# Fitting a minibinder to a Rieske protein

An arginine sits on a loop of the Pseudomonas Rieske (2Fe-2S) protein, just past a run of cysteine, proline, histidine and alanine. It offers a binder both a positively charged tip and a hydrocarbon stem, and it marked one end of the site for this 94-residue minibinder. Every structure and binding outcome here was computed, not measured.

Target sequence: MNTAREVATDAPYIDVMAAADLPPGTQCVHVIGTRRVLLCHPQGQGIFAVSDMCPHARQPLSGGTMNGSSITCLKHGARFDLGNGQPLNGVCKKALQTFEIRIRDERIEVFLPVAP

Starting binder: MSLILKYMIEVGMSRKRVEEIVRLLRDIGRYDEVDRRIKEVAPSLSGELMFFAILDVLEEYRKENPKRKYKEDDYYDVAYDIYEAFVQYVERNQ

This is the structural model for those sequences.
Amino acid sequence: MNTAREVATDAPYIDVMAAADLPPGTQCVHVIGTRRVLLCHPQGQGIFAVSDMCPHARQPLSGGTMNGSSITCLKHGARFDLGNGQPLNGVCKKALQTFEIRIRDERIEVFLPVAP
Amino acid sequence: MSLILKYMIEVGMSRKRVEEIVRLLRDIGRYDEVDRRIKEVAPSLSGELMFFAILDVLEEYRKENPKRKYKEDDYYDVAYDIYEAFVQYVERNQ
């Protein structure tokens, strides 16, 4: 199989980056298949994976302020729970898409279903 | 069938939401233009490009038509719902 055409072959989790490269308080964006995925490591919390496509604005969610397990879009102030994507204030009504992650062999892996 | 309908139906979007999106796009006279832009961008398999392609059409309409029937959020919601349907469609069909 040509890996340049398909990033992940049959694995349910896609290897993204070393966990050490995402220290607490930081974010990183990755394009995985059709999606822009934002990895978030808020202080004192675990690592979360969410869509970088903000449902409230053209501007991406990346760069948003993290507080506990929440992120706030800098442009319009929509706030979302990073764990379940639920909007936390009245600015946006749509939930943020979230993805499952795991850490294996010091690597962050993200679950994006591949069609059978 | 249009690509707009194809993506929304194939991913199982509710009938009520499909009808709302179609109504908005027809009320503003941009159904065919959105469908054309989707057709142009779909081969890229990029959700980001899809979202922006749809938003570009809707934002241009809003700039040219400062009416108050639909709120800014309604346009973003429509663009986002079609984009998400596209991404899910591609994921299910490779």

The binder's fourth helix met target R58 with F52, L55, D56 and E59. Its fifth helix laid tyrosines across the target stretch from M53 to R58 and paired acidic side chains with target K94 and R35. Each design was made from the best one so far, the incumbent.

## Around target T34 and R58

The first swap, S46D, changed a binder loop serine that grazed target T34. Predicted binding was worse than that of the starting design, which stayed the incumbent. The aspartate also only grazed T34, so it may have brought a charge to the interface without gaining a partner.

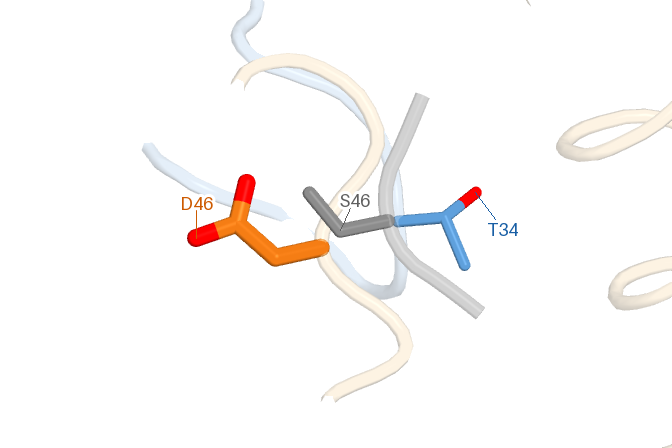
S46D beside target T34, with the old side chain gray, the new one orange and the target blue. The close-ups each come from a single predicted structure, whose polar contacts are dashed; only those that persist from model to model count as bonds in the text.

Next came F52H, at a fourth-helix phenylalanine that rested against target R58. The result was a tighter predicted binder and became the incumbent. Histidine made only light contact with R58, so extra packing did not explain the gain. A smaller, more polar ring may have suited these charged surroundings.

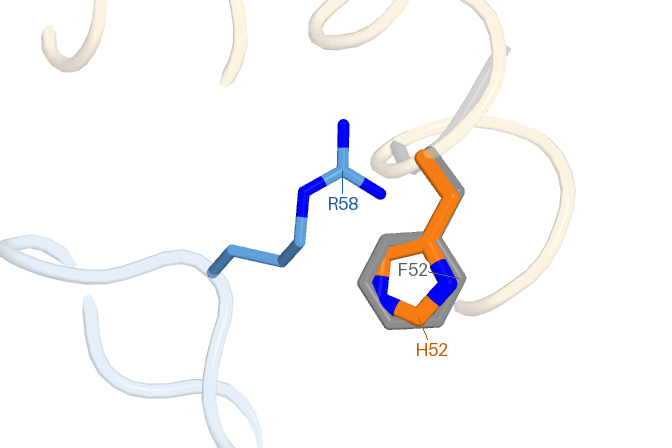
F52H next to target R58.

R62M and F86W came together, on the fourth and fifth helices, where neither old residue had a steady target contact. The pair made the binder more potent in the prediction, and both were kept. M62 still had no lasting contact, while W86 settled against target T34. Tryptophan's longer reach was a plausible cause, but neither swap was tested alone.

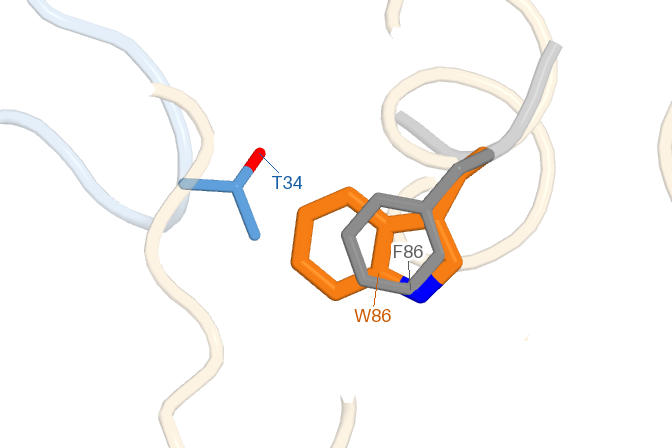
F86W with target T34.

L55D replaced a fourth-helix leucine that lay against target R58. Modelled binding was far worse than the incumbent's. D55 and binder E72 formed salt bridges with R58, but binder D56 lost its own, and binder E48 stopped packing against target M53. Crowding another acid around the arginine probably disturbed an arrangement that leucine had supported.

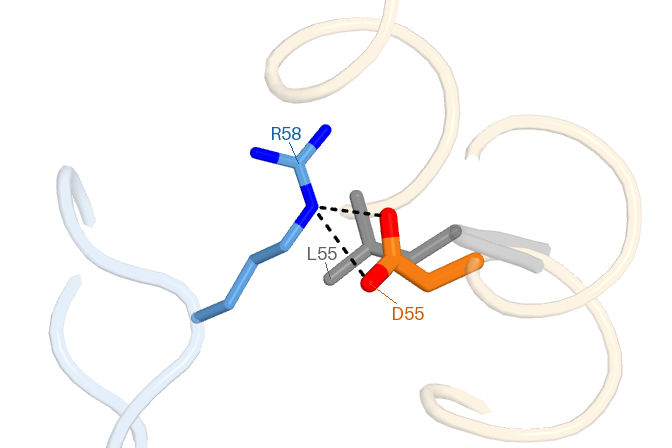
L55D facing target R58.

Back in the binder loop, L45N changed a leucine that brushed target G33 and T34. This design was a looser predicted binder. Asparagine brushed the same residues and binder H52 gained packing against target R58, leaving the decline unexplained by contacts.

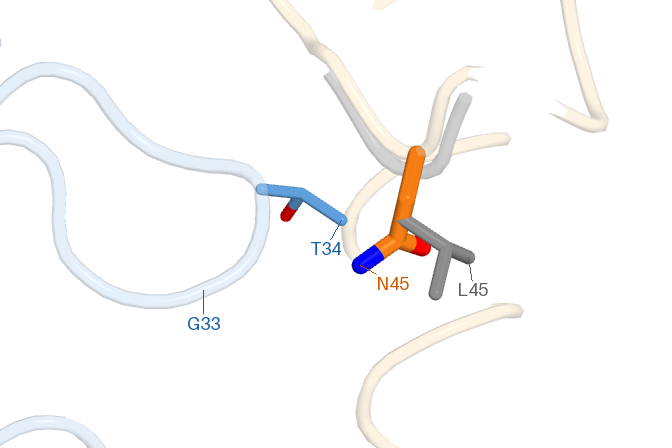
L45N near target G33 and T34.

F51K put lysine in place of a fourth-helix ring that sat on target M53. Expected potency was about the same, and the incumbent stayed. Lysine kept the M53 contact and hydrogen-bonded to the backbone of target C54 and A57. Those bonds may have just offset the loss of the ring and the cost of partly burying a charge.

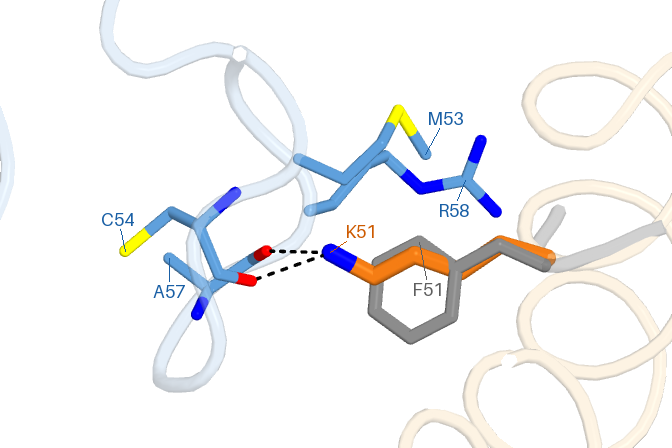
F51K among target M53, C54, A57 and R58.

## Target K94 and the T34 edge

D77E and W86Q altered fifth-helix residues that touched target K94 and T34, respectively. Computed binding was far worse than the incumbent's. The binder could not be placed on the target reliably, so there were no new contacts to interpret, and neither swap could be singled out.

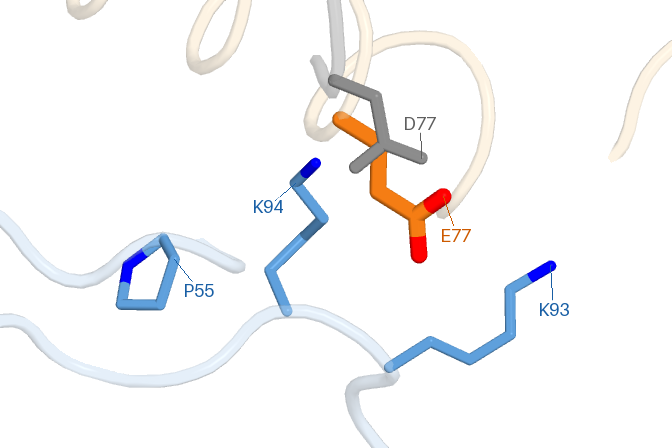
D77E with target P55, K93 and K94.

L45T returned to the loop leucine at the fringe of target G33 and T34. It gave a much looser predicted binder. Threonine kept those faint contacts, but binder E48 lost its packing on target M53. Taken with the asparagine result, this suggested that leucine's hydrophobic bulk helped set the shape of the loop.

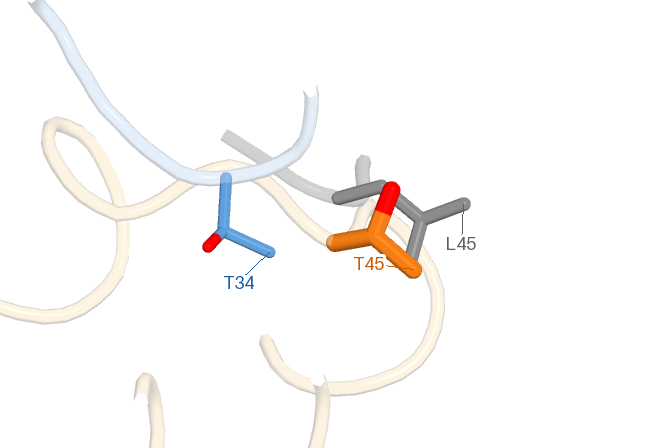
L45T beside target T34.

D77Y exchanged the fifth-helix aspartate lying against target K94 for tyrosine. Predicted potency rose, and this design became the incumbent. Y77 spread across target P55, H56, C92, K93 and K94 and hydrogen-bonded to the K93 backbone. Its ring probably helped by spanning two target loop segments that the short aspartate could not bridge.

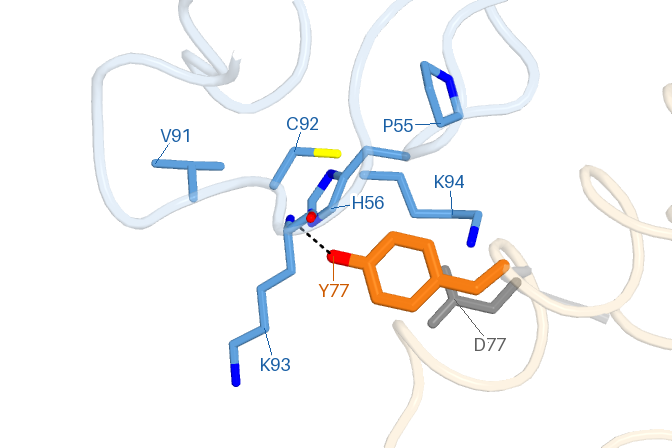
D77Y among target P55, H56 and V91 through K94.

## The charged tip of target R58

D56G removed a fourth-helix side chain that formed a salt bridge with target R58. Predicted binding fell below the incumbent's. Glycine hardly reached R58, and although binder H52 gained a hydrogen bond to that residue's backbone, binder Y77 slipped off target P55 and C92. Both the missing charge and glycine's tendency to loosen helices could have contributed.

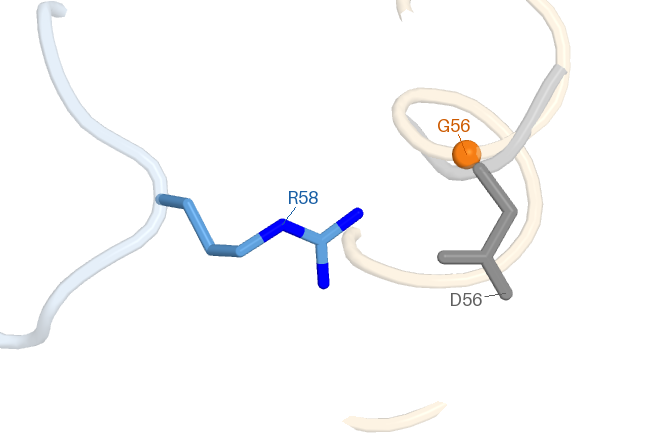
D56G next to target R58.

D56L replaced the same salt-bridging aspartate with leucine. This too was a looser binder in the model. Leucine only skimmed target R58, and binder H52 again bonded to its backbone, but Y77 held its contacts. Because leucine suits helices, the lost salt bridge was the likeliest explanation for both results.

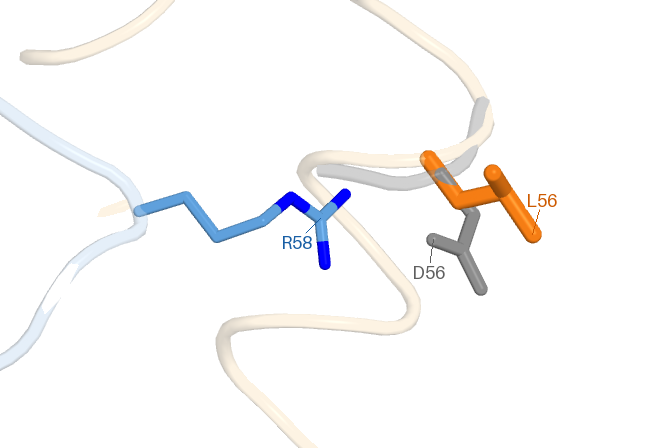
D56L next to target R58.

## The target's tail and the central contacts

Near the binder's end, N93V changed an asparagine that lightly touched target A115. Expected potency was about equal, and the swap was not kept. Valine made no steady target contact, suggesting that little had depended on that touch.

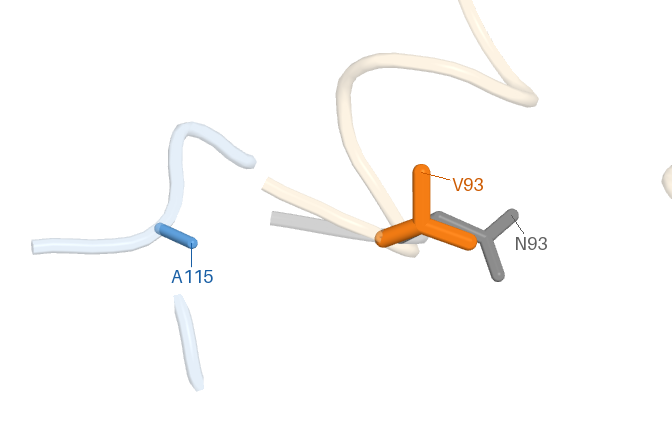
N93V near target A115.

L55Y and Y77E together changed the leucine on target R58 and the tyrosine spanning the target's P55 and K94 loops. Modelled binding was far worse than the incumbent's. Y55 still leaned on R58, but E77 retained only a glancing contact with K94, and binder D73 lost its hydrogen bond to target H56. Losing the ring at 77 likely mattered, though this design could not separate the swaps.

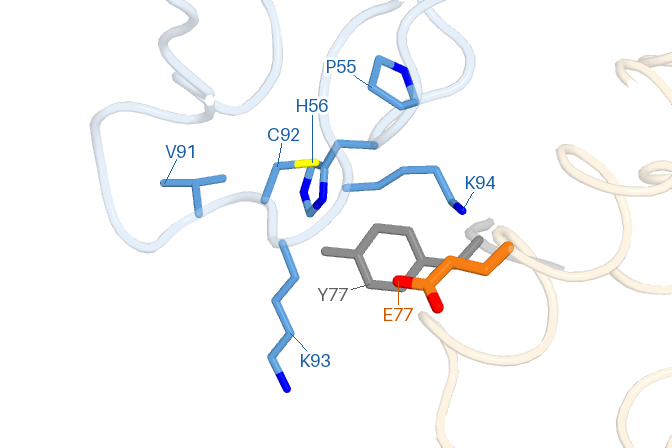
Y77E with target P55, H56 and V91 through K94.

G47W put tryptophan at a fourth-helix glycine whose backbone hydrogen-bonded to that of target T34. The outcome was a far looser predicted binder, with no dependable bound arrangement. Glycine probably allowed a close approach between the backbones that left no room for a large ring.

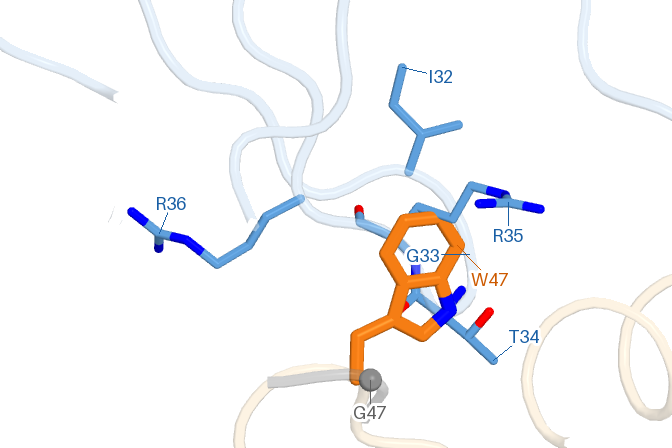
G47W laid onto the earlier design's pose, with target I32 through R36.

L45A and Q94E changed the loop leucine that brushed target G33 and T34 and the terminal glutamine that brushed target A115 and P116. Computed potency dropped sharply. Neither new residue held a target contact. Such faint contacts seemed too small to explain the loss; a structural role for L45 would fit all its replacements, though Q94E might have contributed.

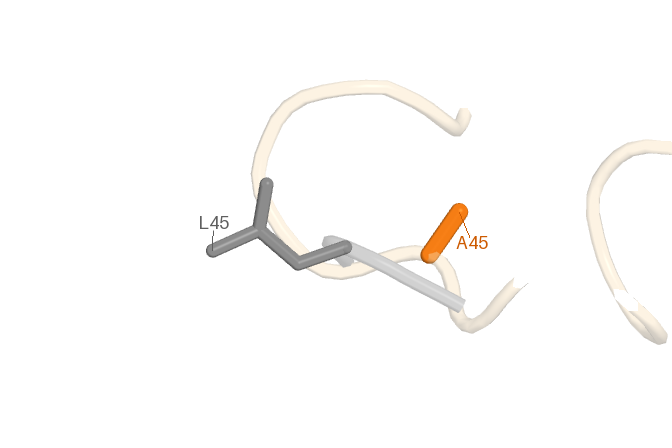
L45A with the old binder laid onto the new pose and no target residue close enough to draw.

L55Y was then tried alone, at the leucine resting on target R58. Predicted binding was worse than the incumbent's. Tyrosine kept that contact and binder H52 gained a hydrogen bond to R58, but binder Y77 lost target P55 and C92. The larger ring may have shifted the binder's seating. The drop was smaller than with Y77E included, implying that Y77E had carried its own cost.

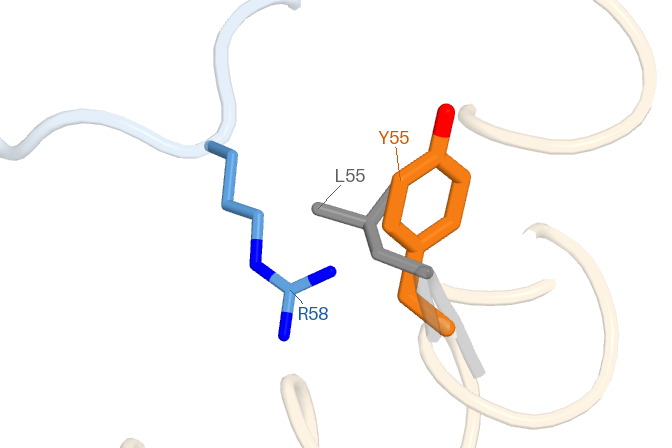
L55Y facing target R58.

## Along the binder's fifth helix

Y76F removed the hydroxyl from a tyrosine lying on target H56 and A57. The design was predicted to bind about as tightly as the incumbent, which stayed. Phenylalanine made the same contacts, so the ring appeared to matter more than the hydroxyl.

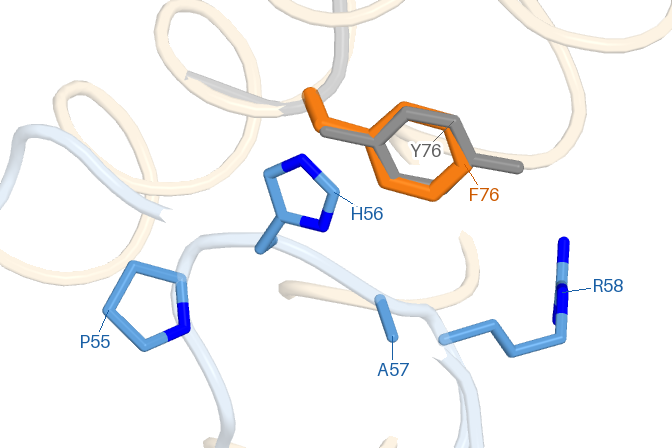
Y76F beside target P55 through R58.

E91W replaced a glutamate that formed a salt bridge with target R35 and a backbone hydrogen bond with target A115. Expected potency was about unchanged, and the swap was not kept. Tryptophan rested on target L112 instead, while binder V87 lost target T34 and binder H52 gained packing on target R58. The gains and losses may have roughly cancelled.

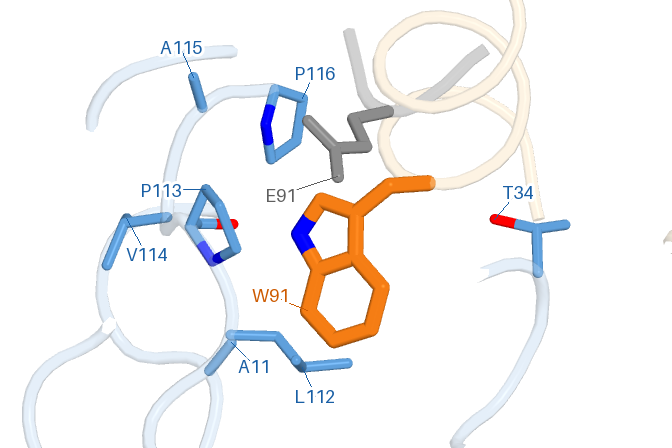
E91W with target A11, T34 and L112 through P116.

## What the site asked of a binder

The best design carried F52H, R62M, D77Y and F86W. Its predicted binding was far better than that of the starting design, and its interface was modelled with confidence.

Final binder: MSLILKYMIEVGMSRKRVEEIVRLLRDIGRYDEVDRRIKEVAPSLSGELMFHAILDVLEEYMKENPKRKYKEDDYYYVAYDIYEAWVQYVERNQ

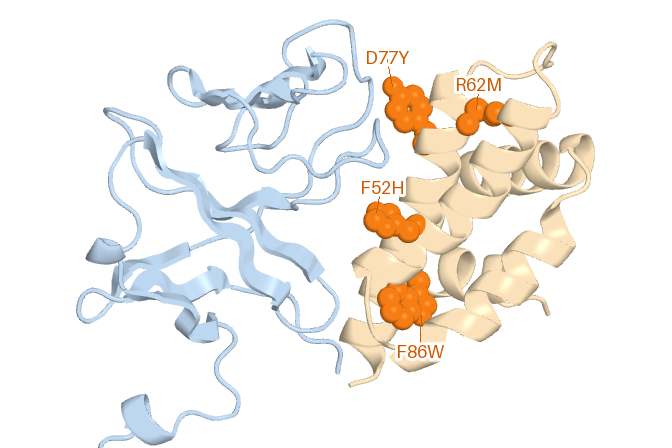
The final complex, with the target pale blue, the binder pale orange and the side chains that differ from the start as orange spheres.

The predictions favored meeting target R58 with leucine at binder position 55, an acid at 56 alongside E59, and histidine over phenylalanine at 52. They favored tyrosine at 77 to span the target's P55 and K94 loops, and accepted either tyrosine or phenylalanine at 76. Near target T34, they favored glycine at 47 and leucine at 45, with tryptophan at 86 supported only in company with M62. Binder Y80 and Y83 covered target M53, while binder E48, D81 and E84 paired with target R36, K94 and R35, although none of these was varied.

Binder positions 51, 91 and 93 tolerated the swaps tried. The predictions argued against bulk at 47, aspartate at 46, aspartate or tyrosine at 55, removing the charge at 56, and smaller or more polar residues at 45, even though that leucine scarcely touched the target.